Substitutions in a minibinder against a Haloarculaceae PadR family transcriptional regulator

Target, the PadR family regulator: MPPEARRELVLEFVVHHDIPLPPLAIWAGLNRQHRVTFSYRTMQNILSDLVDSGDLFKVDTEKLREGEISEIEGDSSSRRAYYFATEQGIERVENEIDDI

Starting binder, 94 residues: SSDLSVRIEVFRWKKRGILFAVIFDENGQDIFALNLTGKSPDEIREELIDPLSRLLDVSREEVEAALERDGSDFFKKIFEKKNAPVLTFTLTVQ

Structure prediction before any mutation:
């Protein structure tokens, strides 16, 4: 699967679920719905790239338990994060659907 | 007892009206998530069968029986406790 197709697959999954998703749930769901040929580590790298591009953001799970979806502030390297689509990410997927 | 169980946490984001569940395995790993927003109890039940069957390594029929046994309280709490940001449930399969 080409790199761009991998990114589109991951982004579409997150956008279509329309909830904050833990990485393990994304991985399990992708494998259930598709025959992915990339590793879990590759998926984590794709998630990081999508955050860097502004299509996803990392959700603070402590705030989530308080009833708020808020972005993690600062470096999140020591904590597991949930991922949610930004407005940009949603629009990117929706524009693809509108193309056919 | 030799019962199998999972922990399910249901999160509510009141500002946007989003409702979703996260299912945790026995090691506390959040391995499945489900958008519950706008879904009926029957729709939620149907969507839970496959993930729980895979997680617990039991038949779909065993999961269906557990949801029938325990699910009425689970669904009542989800739809009646609208102010709670998180609800936690344990589902037990024989």
């Amino acid at each position: 699967m080409p790199p761009e197709a991998r990114r589109e697959l991951v982004l579409e999954f997150v956008v279509h679920h329309d909830i904050p998703l833990p990485p393990l749930a994304i991985w399990a769901g992708l494998n259930r719905q598709h025959r992915v040929t990339f590793s879990y580590r590759t998926m984590q790298n794709i998630l990081s790239d999508l955050v860097d591009s502004g299509d996803l953001f990392k959700v603070d799970t402590e705030k989530l338990r308080e009833g708020e979806i808020s972005e993690i502030e600062g470096d999140s390297s020591s904590r597991r994060a949930y991922y949610f689509a930004t407005e940009q990410g949603i629009e990117r997927v929706e524009n693809e659907i509108d193309d056919i | 007892s030799s019962d199998l169980s999972v922990r399910i946490e249901v999160f509510r984001w009141k500002k946007r009206g989003i409702l979703f569940a996260v299912i945790f395995d026995e090691n506390g790993q959040d391995i499945f998530a489900l958008n519950l927003t706008g879904k009926s109890p029957d729709e939620i039940r149907e969507e839970l069968i496959d993930p729980l069957s895979r997680l617990l390594d039991v038949s779909r029929e065993e999961v269906e029986a557990a949801l029938e046994r325990d699910g009425s309280d689970f669904f009542k709490k989800i739809f009646e406790k609208k102010n709670a940001p998180v609800l936690t449930f344990t589902l037990t399969v024989q």

The site included a largely hydrophobic stretch of the target (I19, P20, P22, L24), a helix and adjoining loop (L64 to I69), and the aromatic residues Y82 and F84. The binder met these mainly with its strands and loops, and formed salt bridges to target R65 and R80. Every structure and binding outcome here came from computation, with no experimental measurement behind it.

Each mutant was compared with the parent sequence, meaning the best design at that point. Below, target residues are marked as such, and all others belong to the binder.

The first mutant was R12I/A33V/P85K. P85 had rested against target R65 and E66, while R12 only grazed target G67 and A33 lay at the edge of contact with target I19, L21, P22 and A25. Predicted binding was greatly reduced, and no reliable bound structure emerged. A lysine beside target R65 may have been repelled, although either of the other substitutions could also have been responsible.

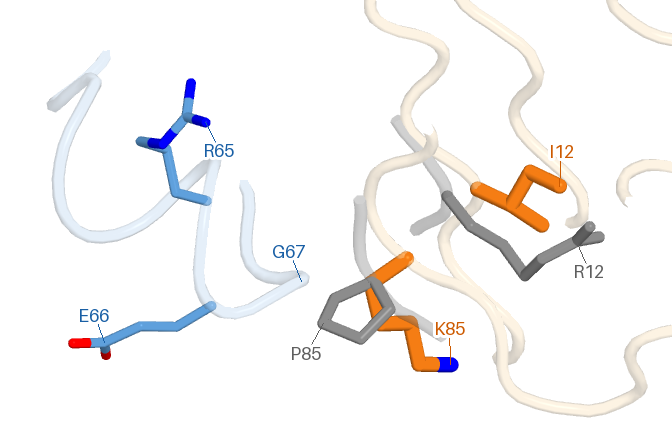
P85K and R12I overlaid on the parent's pose near target R65, E66 and G67, with old side chains gray, new ones orange and target residues blue. These views use one predicted model apiece and draw its polar contacts as dashes; the discussion ignores those that don't recur across predictions.

In F11I/Q29E, the original phenylalanine had packed against target L64 and the glutamine against target L24. The pair was expected to reduce affinity. Both contacts survived, E29 added a salt bridge to target R80, and W13 reached target F84, so the contacts alone did not explain the result. Possibly isoleucine filled the space beside target L64 less well than the ring had.

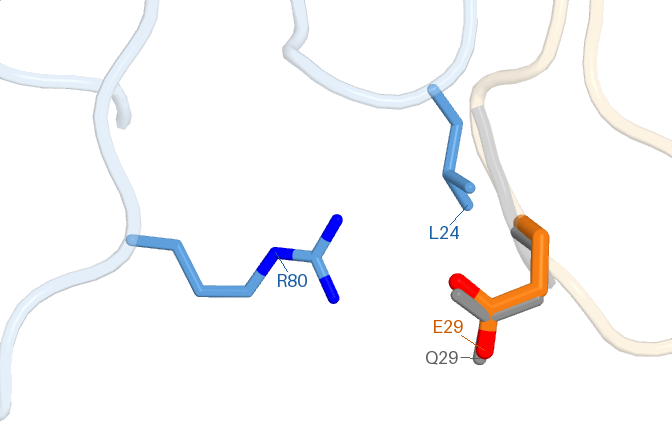
Q29E with target L24 and R80.

L34E/D70Q changed a strand residue that only brushed target I19 and a helix residue with no consistent target contact. Predicted binding improved, and this became the parent sequence. E34 remained marginal and Q70 made no lasting contact, though R54 now packed against target R32. The benefit may have been indirect, and it could not be assigned to either substitution.

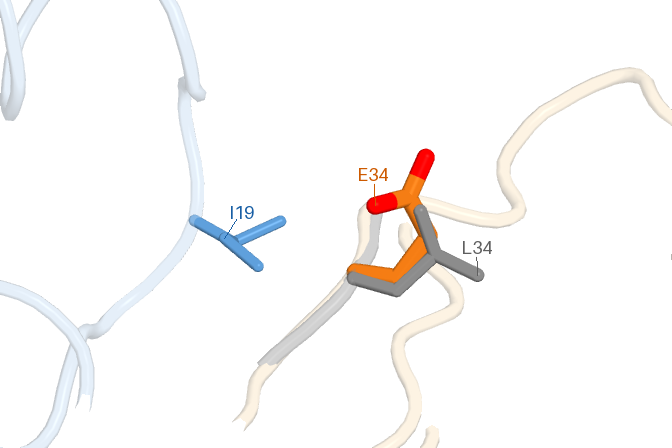
L34E beside target I19.

Next came E9V/F11Y/A33S. E9 had formed the salt bridge to target R65, F11 had lain against target L64 and R65, and A33 had made only glancing contacts. Predicted binding fell sharply, leaving no dependable model of the complex. Valine could not have kept the charge pair, and the added hydroxyls may have been poorly suited to largely nonpolar surroundings.

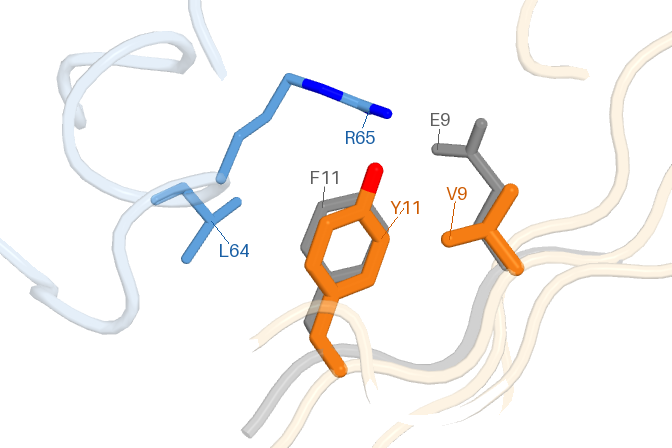
F11Y and E9V overlaid on the parent's pose, with target L64 and R65.

F20A/F32Y altered two strand phenylalanines. F20 had spanned target I19, P20 and L64, whereas F32 merely skimmed target A25 and R32. Predicted binding was reduced. A20 kept only target I19, and Y32 stayed peripheral. W13 picked up target P20 and L64, but F11 lost its packing on target L64, and P85 its packing on target R65 and E66. This suggested that the F20 ring helped seat its neighbors as well as bridging two parts of the site.

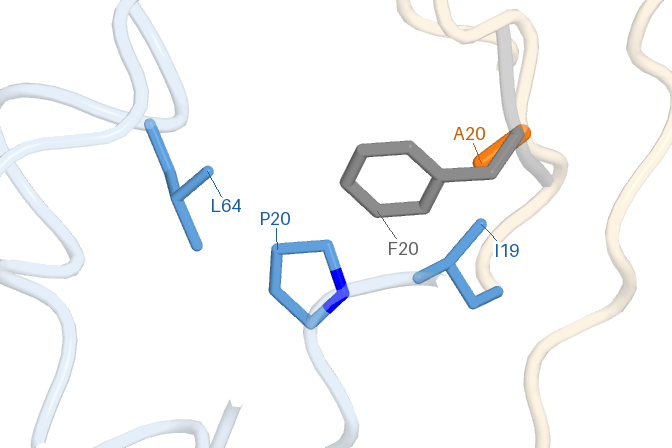
F20A with target I19, P20 and L64.

In W13N/F32L/K77E, the tryptophan had leaned on target I69, F32 was peripheral, and K77 sat on a helix without a regular target partner. The combination was expected to enhance affinity and was carried forward as the parent sequence. N13 kept the contact with target I69 and added a hydrogen bond to the backbone of target G67. R16 now packed against target I69 and F84, and I18 against target F84, while L32 and E77 made little or no contact. A smaller polar residue at position 13 plausibly let this region settle closer, though the three substitutions were not separated.

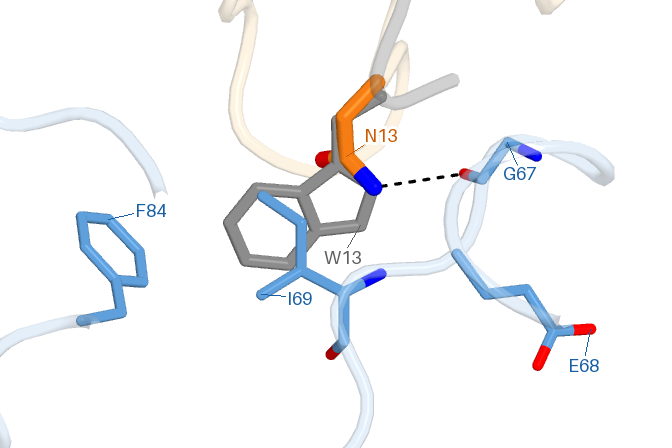
W13N with target G67, E68, I69 and F84.

R54Q/G71A replaced an arginine close to the similarly charged target R32, along with a helix glycine that had no stable contact. Predicted binding was essentially unchanged, so the parent sequence stayed. Q54 scarcely reached target R32, and A71 gained no partner. The repulsion between the arginines apparently cost little, perhaps because such flexible side chains can turn toward solvent.

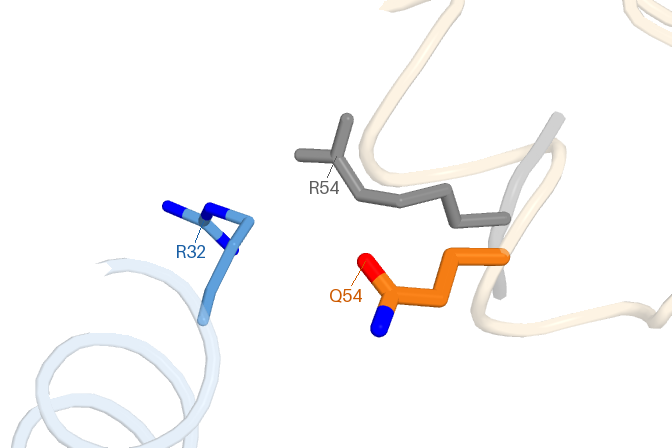
R54Q beside target R32.

D30E/G71A combined the same helix substitution with a longer acid in a loop. D30 had packed against target P22 and Y82, with a salt bridge to target R80 and a hydrogen bond to target Y82. Expected affinity stayed about level, and the mutant was not adopted. E30 reproduced all those interactions and also lay against target R80, so the loop seemed able to absorb an extra methylene group.

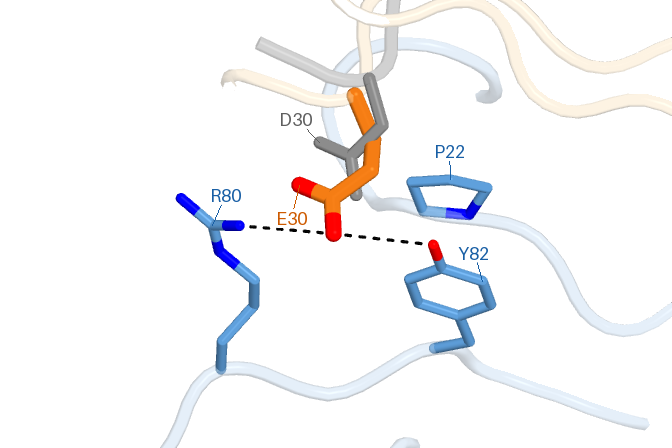
D30E with target P22, R80 and Y82.

I18V/D30E paired that longer acid with a shortening of I18, which had rested on target F84. This time predicted binding was reduced. E30 held the aspartate's contacts, but V18 lost target F84 and only grazed target D18 and I19. Since D30E had been tolerated in the previous mutant, the missing hydrophobic contact was the likelier cause.

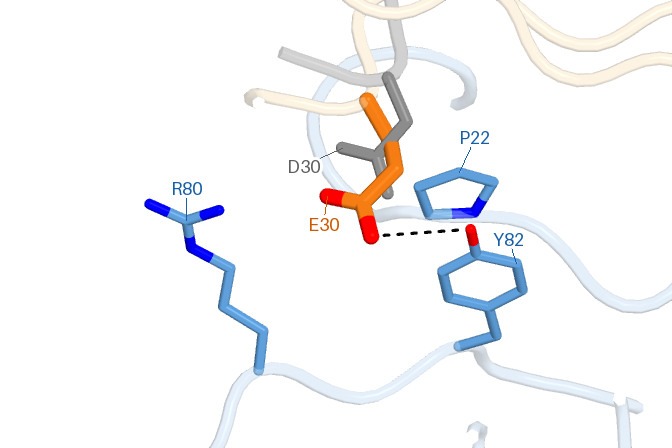
The D30E substitution of this pair, shown with target P22, R80 and Y82.

N27D/D30E/R54Q changed N27, a loop residue without a persistent contact, together with the acid facing target R80 and the arginine near target R32. These substitutions were expected to reduce affinity. D27 found no partner, E30 kept the existing interactions and Q54 hardly touched the target, so the contacts offered no clear explanation. N27D was the only new ingredient, and another negative charge might have disturbed the loop, but a combined effect was also possible.

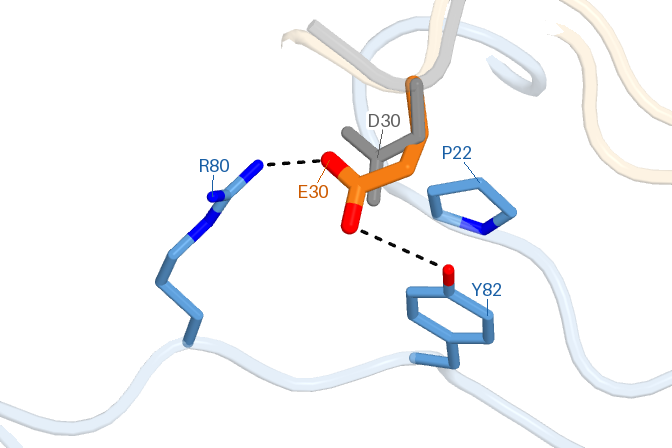
Target P22, R80 and Y82 around D30E.

In F24I/P85Y/V86F, the old F24 had lightly touched target Y82, P85 had met target R65 and E66, and V86 had packed against target R65. Predicted binding declined. I24 had no steady contact, Y85 lay on target E66 and G67, and F86 stayed on target R65. The bulkier rings may have fitted this helix end less well than the compact originals, and losing proline may have loosened the loop.

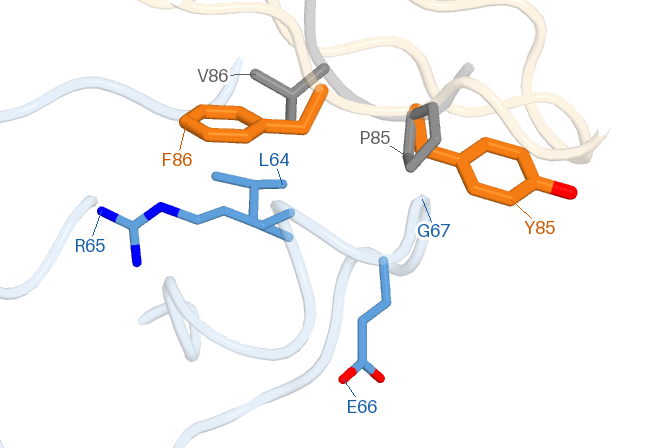
P85Y and V86F with target L64, R65, E66 and G67.

V22Y/N35F placed aromatic residues on two strands. V22 had contacted target Y82, while N35 had packed against target I19 and hydrogen bonded to the backbone of target H17. A large reduction in affinity was predicted, and the binder could not be placed with confidence. A phenylalanine side chain could not have supplied that hydrogen bond, and either ring may have crowded the interface.

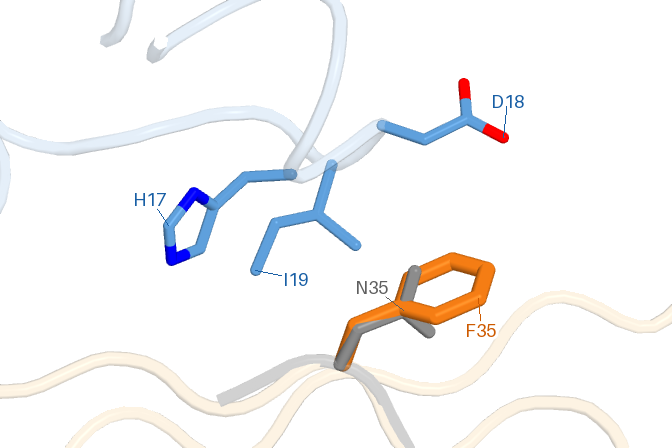
N35F overlaid on the parent's pose, with target H17, D18 and I19.

E9D/N35M shortened the acid paired with target R65 and replaced the amide bonded to target H17. Predicted binding was again much reduced, with no trustworthy bound arrangement. Both replacements of N35 had removed its polar group, which pointed toward the backbone hydrogen bond. Neither was tested alone, however, and aspartate might also have fallen short of target R65.

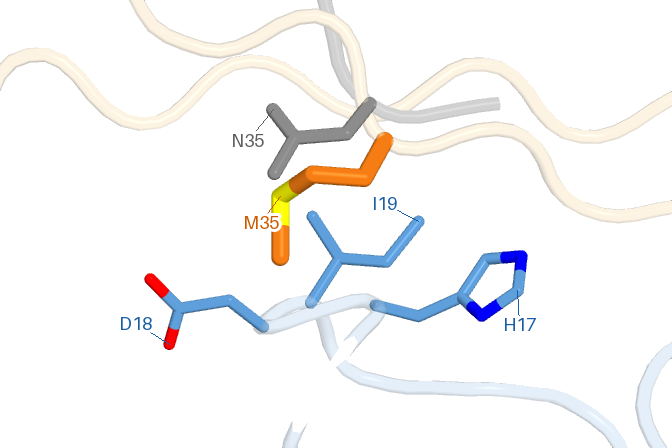
N35M superimposed on the parent's pose near target H17, D18 and I19.

F11E/F20L changed the two rings that shared target L64, with F11 also touching target R65 and F20 covering target I19 and P20. The mutant was expected to reduce affinity severely, and its binding geometry was unresolved. Glutamate could in principle pair with target R65, but any such benefit was probably outweighed by lost hydrophobic packing.

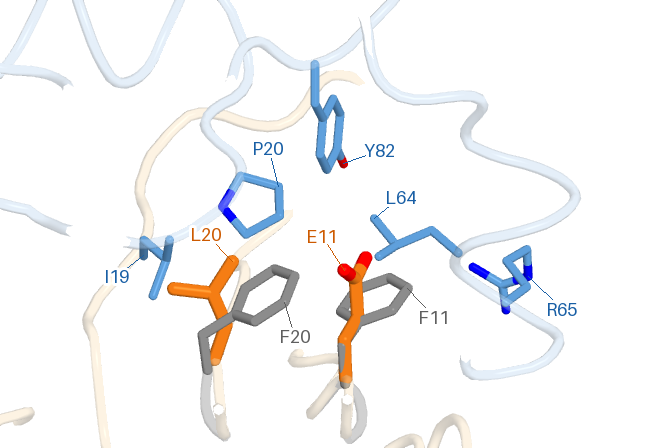
F20L and F11E overlaid on the parent's pose, with target I19, P20, L64, R65 and Y82.

F11V/F20L exchanged the same rings around target L64 for two aliphatic side chains. Here too predicted binding dropped steeply, and no convincing complex was obtained. Hydrophobic character alone therefore seemed insufficient, and the size or flat shape of at least one phenylalanine probably mattered.

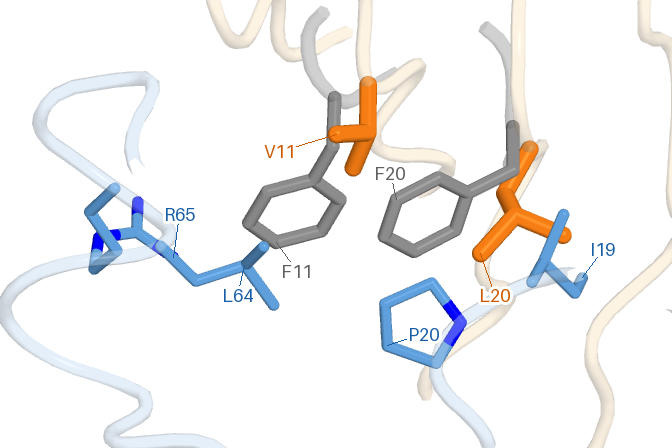
F20L and F11V overlaid on the parent's pose, with target I19, P20, L64 and R65.

N13W/D30E restored the starting tryptophan and lengthened the acid facing target R80. N13 had been bonded to the backbone of target G67 and packed against target I69. Predicted binding was reduced. W13 kept only target I69, and the packing by R16 and I18 disappeared. E30 also lost its salt bridge, although Q29 gained a hydrogen bond to target R80. The reversal around position 13 supported the idea that asparagine let its neighbors reach target F84, but D30E may have shared in the loss.

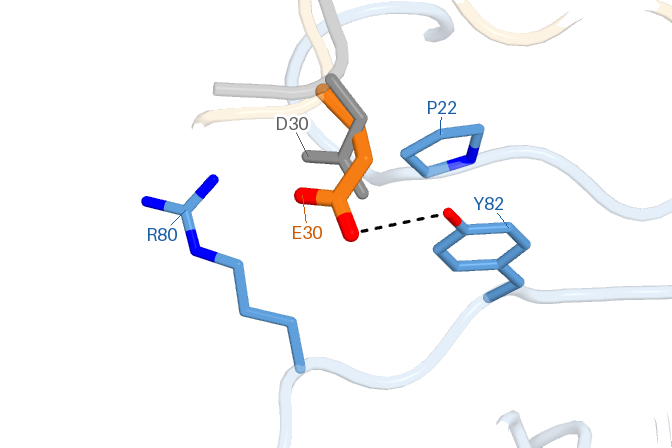
D30E shown alongside target P22, R80 and Y82.

Q29A/I31Q/R54L altered both residues that packed against target L24, plus the arginine near target R32. Expected affinity was far lower, and the modelled placement was too uncertain to read contacts from. Since position 54 had tolerated glutamine, the likelier problem was that target L24 now faced one shortened and one newly polar side chain.

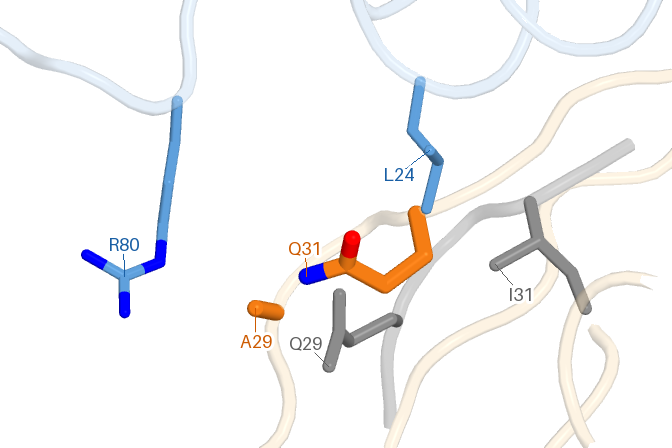
I31Q and Q29A with target L24 and R80.

D30S/R54H replaced the aspartate that engaged target P22, R80 and Y82, and again changed the neighbor of target R32. The pair was expected to reduce affinity. S30 retained only target P22, and H54 made no sustained contact. Set beside the tolerated glutamate, this suggested that a carboxylate was the useful feature at position 30.

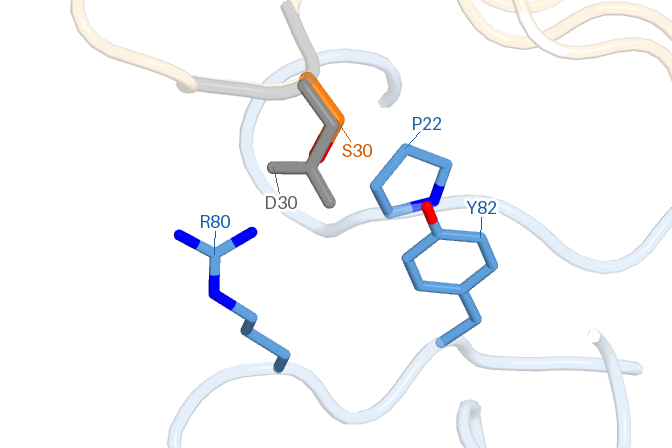
D30S with target P22, R80 and Y82.

F20Y/D30W added a hydroxyl to the ring covering target I19, P20 and L64, and put tryptophan in place of the acid bound to target R80 and Y82. Predicted binding was greatly reduced, with no well-defined complex. Tryptophan removed the charge and may have been too large, while the tyrosine hydroxyl may have been buried without a partner.

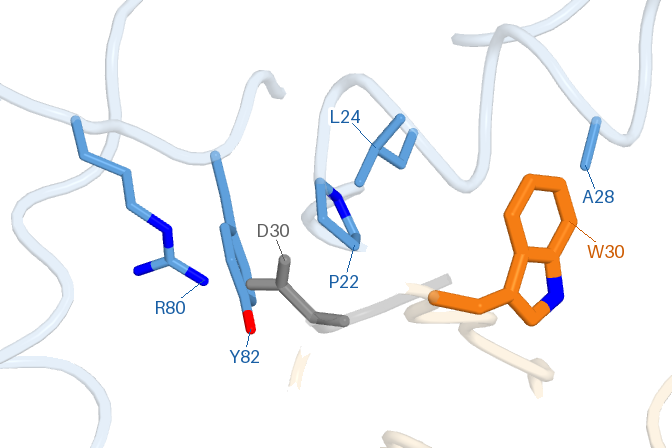
D30W overlaid on the parent's pose, with target P22, L24, A28, R80 and Y82.

The best design overall carried W13N/F32L/L34E/D70Q/K77E, and its predicted binding was greatly improved over the start, with a confidently modelled interface.

Final sequence: SSDLSVRIEVFRNKKRGILFAVIFDENGQDILAENLTGKSPDEIREELIDPLSRLLDVSREEVEAALERQGSDFFKEIFEKKNAPVLTFTLTVQ

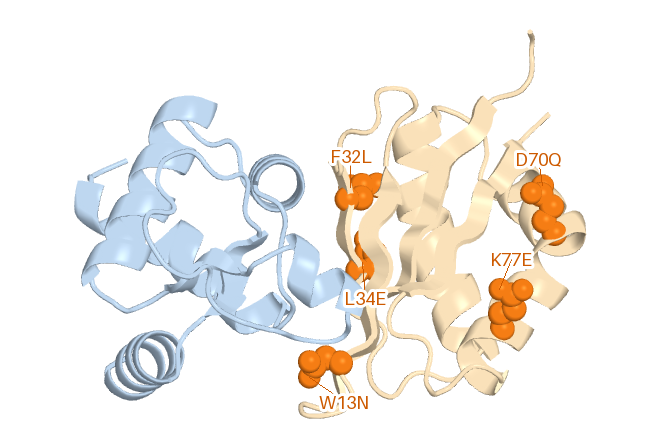
The whole final complex, with the target pale blue, the binder pale orange and the side chains that differ from the start as orange spheres.

Because the substitutions came in groups, the preferences at single positions remained inferences. The predictions favored phenylalanines at binder positions 11 and 20, together covering target I19, P20 and L64. Around them they favored closely fitted nonpolar residues: I18 on target F84, V22 on target Y82, I31 on target L24, and P85 and V86 against target R65. The preferred polar anchors were glutamate at 9 for target R65, an acid at 30 for target R80 and Y82 (aspartate being the safer choice), and asparagines at 13 and 35 for the backbone of target G67 and H17. Removing the positive charge at 54 brought no evident gain. The predictions argued against shrinking the central rings, stripping away the polar anchors, or putting large aromatics where compact side chains already fitted.